# Designing a minibinder against an Altiarchaeales phosphoesterase

The target is a phosphoesterase, or possibly one domain of it, from an unclassified member of Candidatus Altiarchaeales. The binder is a helical protein of 88 residues.

Target sequence: MTKIGIISDTHIPTAAEEIPEPVLDEFSNVDEILHAGDFVSIEVLNILRDIAPTTGVKGNMDLFEVKMPAYRELKIGDLKIGLIHNAGSYRENPVKNPLNLAKSKGVDVLVYGHTHARFMKKIDDILLLNPGSPTSADSMGFMTAEICGKEIKVNIFEI

Starting design: MKKEDMEKYAAKVASNMSNKFKKAGEMAIKLAEKITKNVDKLSPESRREIARKLMVVDDIAADSDDEEEMIRLMKKLIKEVEEIIKSQ

Predicted structure:
Amino acid sequence: MTKIGIISDTHIPTAAEEIPEPVLDEFSNVDEILHAGDFVSIEVLNILRDIAPTTGVKGNMDLFEVKMPAYRELKIGDLKIGLIHNAGSYRENPVKNPLNLAKSKGVDVLVYGHTHARFMKKIDDILLLNPGSPTSADSMGFMTAEICGKEIKVNIFEI
Amino acid sequence: MKKEDMEKYAAKVASNMSNKFKKAGEMAIKLAEKITKNVDKLSPESRREIARKLMVVDDIAADSDDEEEMIRLMKKLIKEVEEIIKSQ
């Protein structure tokens, strides 16, 4: 069993001065952290990496010092997980563009951000996960997940 | 919010806008210059308030191809930032 932290759009120091304490508390026991971009400062990445191995992607607001690719894939358990910041327009249909992207990448799970709107939905054996933002959202939050083989259990945290 | 962070972030927003829109980009560059000229007299709290306003406009711009919308939002943003600067 692998436990992961899932977070995005921390916007530090622009939206908040520091990572909210509930994030640090829940991530203290995870094996890995995924950050879907818009840190904004490299210091956020450094803090998270002091807690656990952290895989991140670059968001549109990230400062130049945040040198990360736009897209990354991981294998955790038997799941192929894609990580990206902007999964396409969500205004008319929050599923269409993320689902098409996940299918084109051949992933079992797509973790993304950008919208600051928490979203979780499983369609065609693909899980779409957007943790929202812990600092800049109407409903601030983040996630953890537990992975065993091809099974995944997502825990949603509101701040 | 530190002075250097405000300067870097304002410049980043201007860069994002100007890469996508010509006139709205010019407005964003001028706003970033105004923020930089006045950053020393802004409180850390005022800097973060400005950063939040910049973030909202930059987020809309990332998903928009409507420059008229962006010009309108930039005019509102500039007025709001100027009032924050004036209140210091």

The site is built from loops. They present a stretch from H11 to E17, a partly hydrophobic stretch from N60 to E65, and polar residues including N86, H114 and H116. The binder meets them mainly with helices 1 and 3. Below, the target's residues are always marked as such, and all others belong to the binder.

Nothing here is measured in a lab: structures and outcomes alike are computed.

## Round 1: Y9→F and M55→F

This variant's predicted binding is far weaker than that of the starting design. In that design, Y9 on helix 1 rests on target T14 and M61, and M55 on helix 3 lies against target H11 and S136. The variant has no reliable placement, so neither the missing hydroxyl nor the new ring can be singled out.

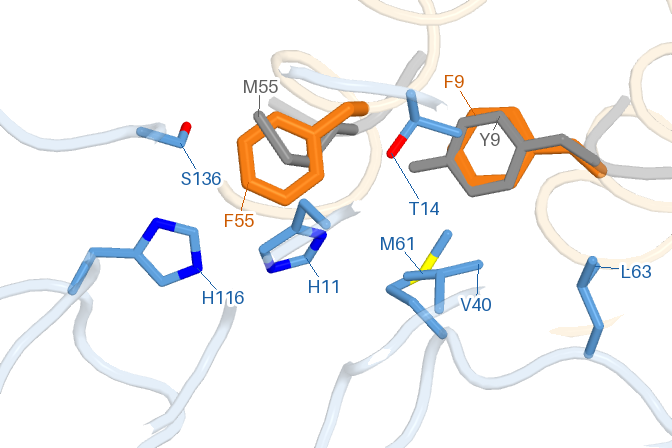
Y9→F and M55→F near target H11, T14 and M61, with old side chains gray, new ones orange and target residues blue. Only one of the repeated predictions is pictured each time, with dashes for its possible hydrogen bonds; only those that persist from model to model count as bonds in the text.

## Round 2: M55→S and A62→F

With M55→S and A62→F in place, the target is predicted to be engaged far worse than by the running best, still the starting design. Serine shortens the side chain that reached target H11, while phenylalanine adds bulk where A62 grazed target H114. The binder's position is again uncertain, leaving the cause open.

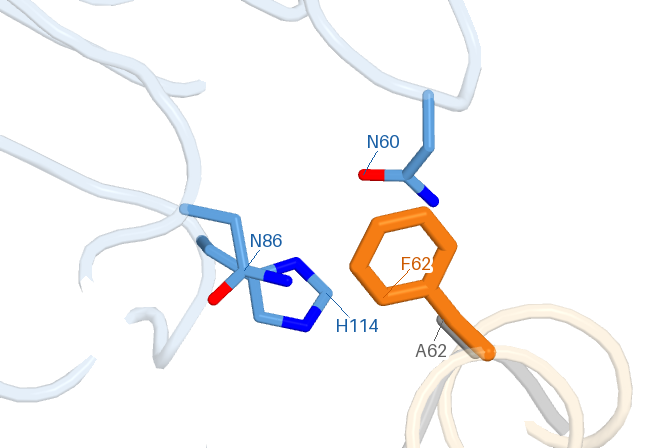
A62→F near target N60, N86 and H114.

## Round 3: V13→F and D58→N

Against the running best, this variant wins on predicted affinity by a wide margin, and both replacements carry forward. F13 only skims target M61, on which V13 packed. N58 stays against that methionine but lacks the aspartate's charge and its hydrogen bond to target N60. Y9 gains contact with target L63, yet these shifts hardly explain so large a gain.

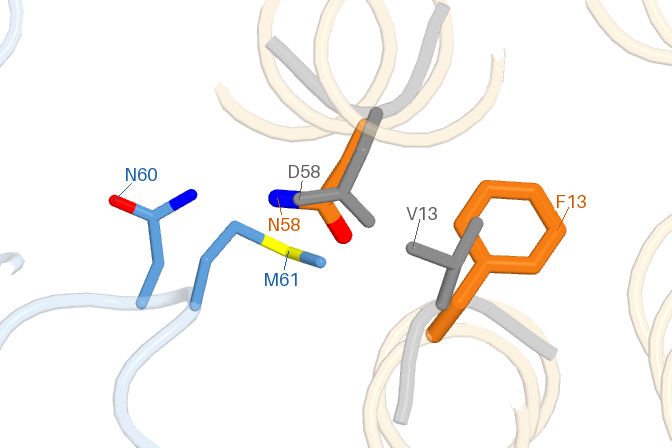
D58→N and V13→F beside target N60 and M61.

## Round 4: M55→R and A62→E

Helix 3 is changed by M55→R and A62→E, and the prediction is enhanced binding, so this becomes the running best. R55 lies on target H11 and H116, as M55 did by this stage. Where A62 brushed target N86 and H114, E62 packs on target N60 and hydrogen-bonds to target N86. D59 also gains a hydrogen bond to target N60. Pairing with these amides plausibly helps, though the two replacements are not separated here.

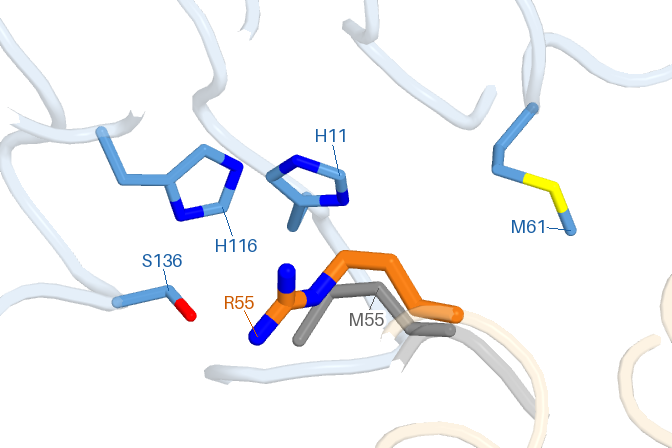
M55→R near target H11, M61, H116 and S136.

## Round 5: K8→I and E69→W

For this variant, we'd expect weaker binding than the running best's. I8 keeps the packing on target L63 but cannot make the lysine's salt bridge to target E65. Position 69, on helix 4, has no lasting contact either way, making the lost charge pair the likelier cause.

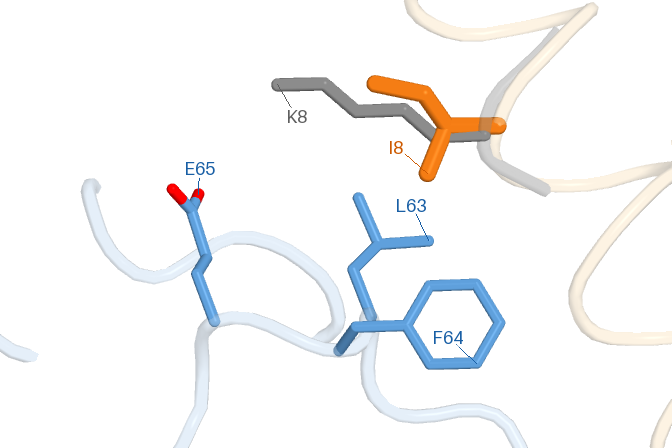
K8→I beside target L63, F64 and E65.

## Round 6: R52→K and E80→D

Here predicted binding is on par with that of the running best, which stays. Both replacements preserve charge, and neither position holds a steady contact before or after. R52's initial hydrogen bond to the backbone of target A15 is already absent from the running best.

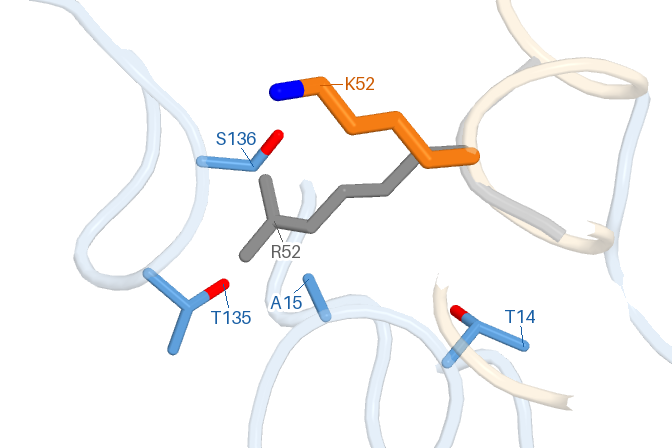
R52→K near target T14, A15, T135 and S136.

## Round 7: S18→A and A61→G

With S18→A and A61→G, the modelled binder engages the target about as well as the running best, and neither is kept. These small residues on helices 1 and 3 make no consistent contact in either form.

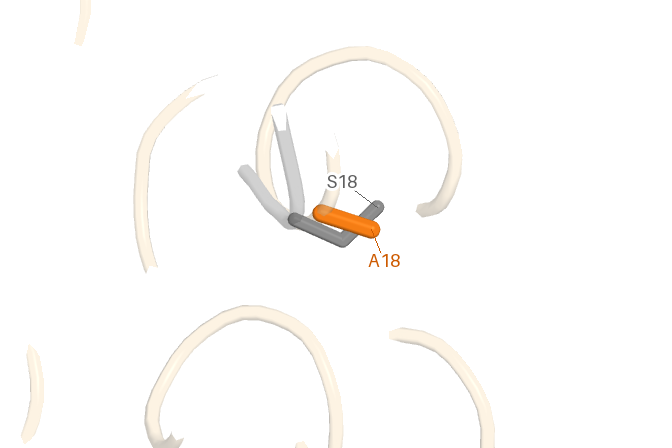
S18→A, with no target residue close enough to be drawn.

## Round 8: M1→F and I60→Y

This variant roughly ties with the running best on predicted affinity and is not adopted. F1 retains the methionine's packing on target T14 and backbone hydrogen bond to target E17, and also reaches target P13. Y60 loses the isoleucine's marginal contact with target R91. The extra aromatic surface brings no evident benefit.

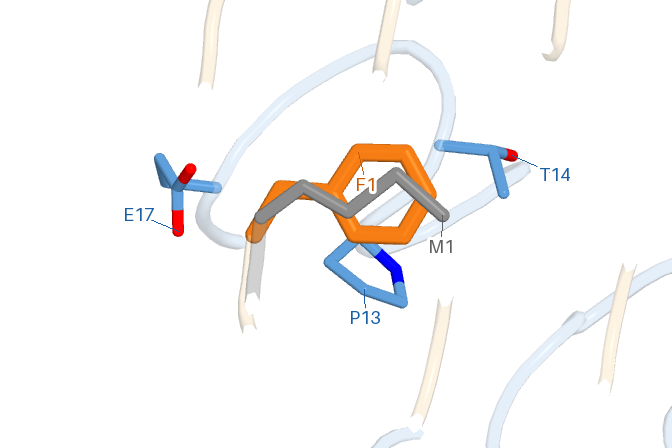
M1→F beside target P13, T14 and E17.

## Round 9: Y9→F and R55→F

The binder takes Y9→F and R55→F, and its computed binding is greatly impaired. F9 keeps target T14, M61 and L63 but loses the tyrosine's contact with target V40. F55 stays on target H11 while trading target H116 for target M61. The same two phenylalanines fare badly in round 1, but neither is tested without the other.

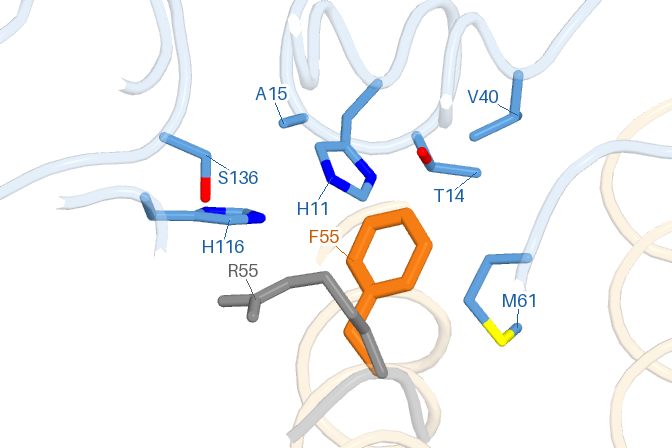
R55→F near target H11, M61 and H116.

## Round 10: K8→E and R48→E

We'd expect this variant to bind far more weakly than the running best. The charge reversals remove the salt bridges from K8 to target E65 and from R48 to target E17. E8 still packs on target L63 and gains packing and a backbone hydrogen bond at target F64, but E48 puts a negative charge beside target E17. Lost attraction and added repulsion probably outweigh those gains.

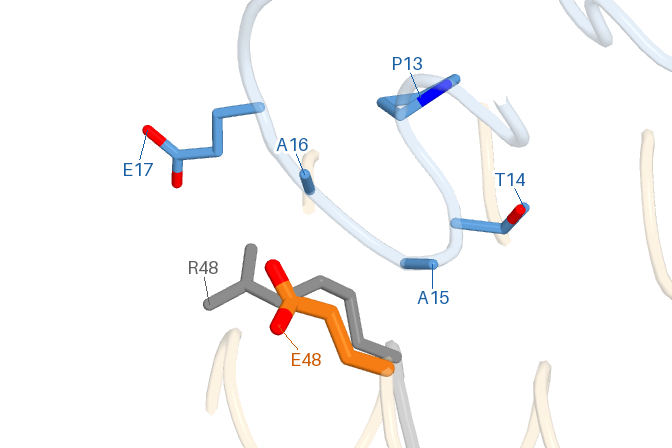
R48→E beside the target loop from P13 to E17.

## Round 11: R52→K and R55→M

Binding is predicted to be weaker than the running best's. K52 picks up contact with target A15, and M55 covers target H11 and H116 as arginine did. Elsewhere, M1 leaves target T14 and K12 leaves target F64. Since R52→K appears harmless in round 6, the loss of arginine at 55 is the likelier cause, although its own contacts do not show why.

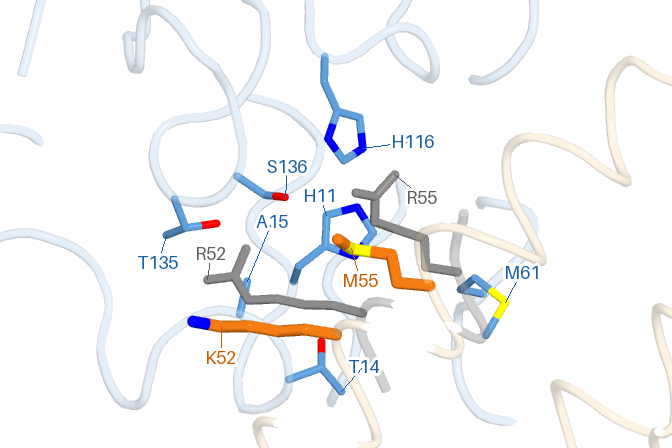
R55→M and R52→K near target H11, A15 and H116.

## Round 12: R48→Y and E62→Y

With these tyrosines in place, predicted engagement is far worse than with the running best. Y48 packs on target T14, A15 and E17, but its link to the glutamate is a neutral hydrogen bond instead of a salt bridge. Y62 spreads over target N60, N86 and H114 without E62's hydrogen bond. Broader packing seems a poor substitute for the original polar pairings.

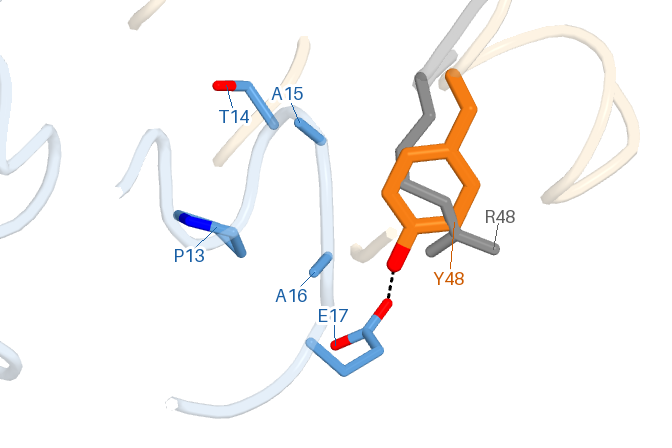
R48→Y near target T14, A15 and E17.

## Round 13: K12→Q and E69→L

Against the running best, this variant loses on predicted affinity. K12 packs on target F64, despite the like charge of nearby target K58. Q12 removes that repulsion but only brushes the target loop from N60 to F64. With position 69 still out of contact, looser packing at 12 may be responsible.

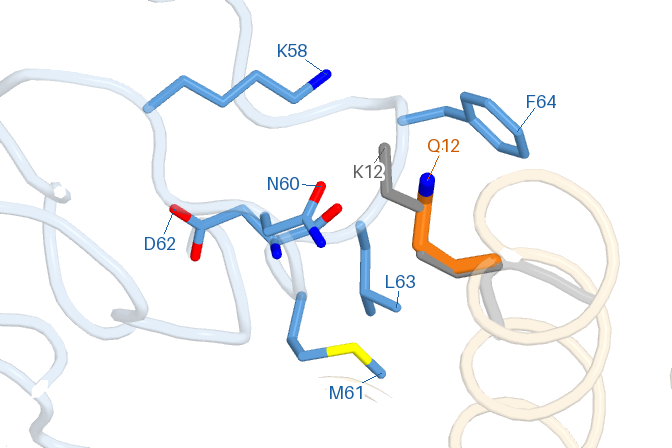
K12→Q near target K58 and the target loop from N60 to F64.

## Round 14: M1→V and K12→L

The changes are M1→V and K12→L, and modelled binding is impaired. L12 packs on target M61 and L63 as well as the lysine's partner, target F64. V1, however, gives up the packing on target T14 and the backbone hydrogen bond to target E17. The loosened N-terminus could explain the loss, so leucine's own effect is unresolved.

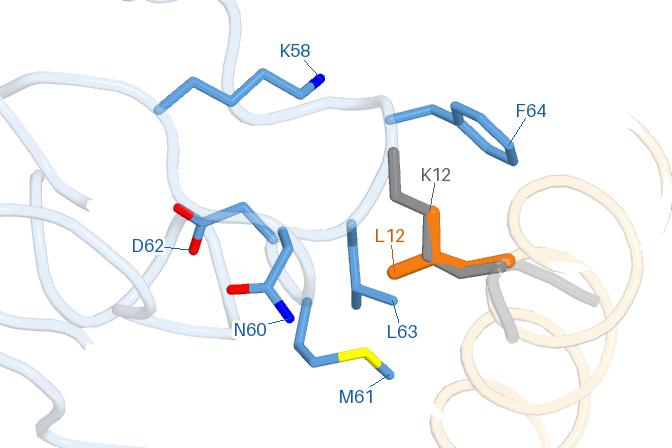
K12→L beside target M61, L63 and F64.

## Round 15: M1→N and E62→T

For this pair, expected binding is far weaker than the running best's. Like valine, N1 loses the hold on target T14 and only grazes target P13 and E17. The short T62 rests on target H114, without the glutamate's contacts to target N60 and N86. Either loss may contribute.

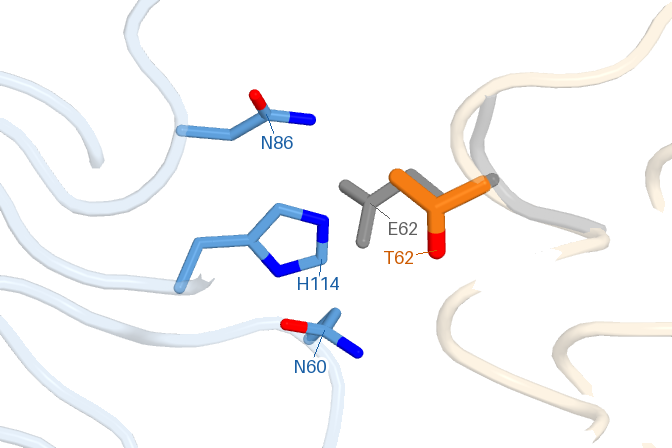
E62→T near target N60, N86 and H114.

## Round 16: R52→I and D59→G

This variant's computed binding falls far below that of the running best. I52 makes only glancing contact with target T14, where arginine had no steady partner. D59, although close to the like charge of target D38, hydrogen-bonded to target N60 and packed on target H114. Glycine does neither and may also loosen helix 3, making it the stronger suspect.

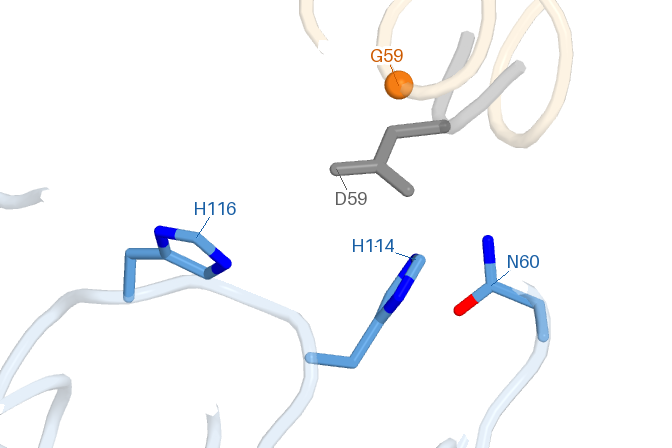
D59→G near target N60, H114 and H116.

## Round 17: R55→K and E62→D

With R55→K and E62→D, the target is predicted to be held far less well than by the running best. K55 keeps target H11 and H116, even adding a hydrogen bond to the latter. The shorter D62 hydrogen-bonds to target N60 and packs on target H114, but misses target N86. Charges are unchanged, so reach and shape appear to matter at one or both positions.

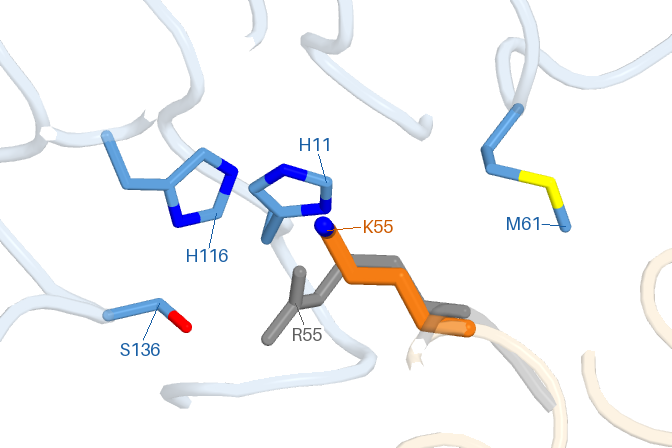
R55→K near target H11 and H116.

## Round 18: R48→Q and A51→G

This variant loses to the running best on predicted affinity. Q48 keeps target T14 and hydrogen-bonds to target E17 and the backbone of target P13, but the salt bridge is gone. G51 lacks the methyl group that sat on target T14. Both changes plausibly cost something.

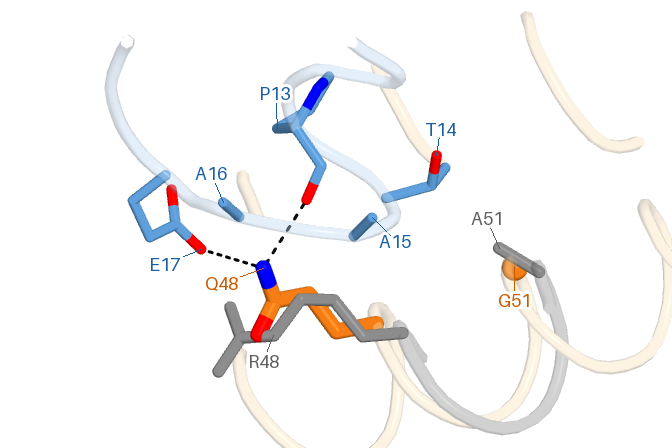
R48→Q and A51→G beside target P13, T14 and E17.

## The final design and what the target wants

The best design overall comes from round 4 and carries V13→F, M55→R, D58→N and A62→E. It is predicted to bind far better than the start, with a confidently modelled interface.

Final design: MKKEDMEKYAAKFASNMSNKFKKAGEMAIKLAEKITKNVDKLSPESRREIARKLRVVNDIAEDSDDEEEMIRLMKKLIKEVEEIIKSQ

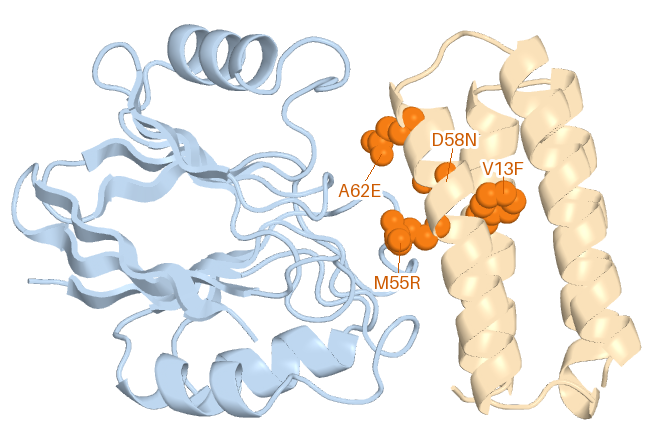
The whole final complex, with the target pale blue, the binder pale orange and side chains that differ from the start as orange spheres.

The predictions favor positive charges at binder positions 8 and 48, paired with target E65 and E17. Along helix 3, they favor arginine at 55 against target H11 and H116, aspartate at 59 by target N60, and a glutamate at 62 long enough to reach target N86. F13 and N58, both near target M61, are best kept together, since their benefit is seen only jointly.

For packing, the predictions favor a large hydrophobic residue at position 1, methionine or phenylalanine, with Y9 and A51 also against target T14 and K12 on target F64. Binder positions 18, 60, 61 and 80 tolerate the replacements tried, as does 52 with lysine.

The changes to avoid are neutral or acidic residues at the salt bridges, glycine at 51 or 59, shorter residues at 1 or 62, and aromatic rings at 48, 55 or 62. Because replacements come in pairs, each of these preferences is an inference.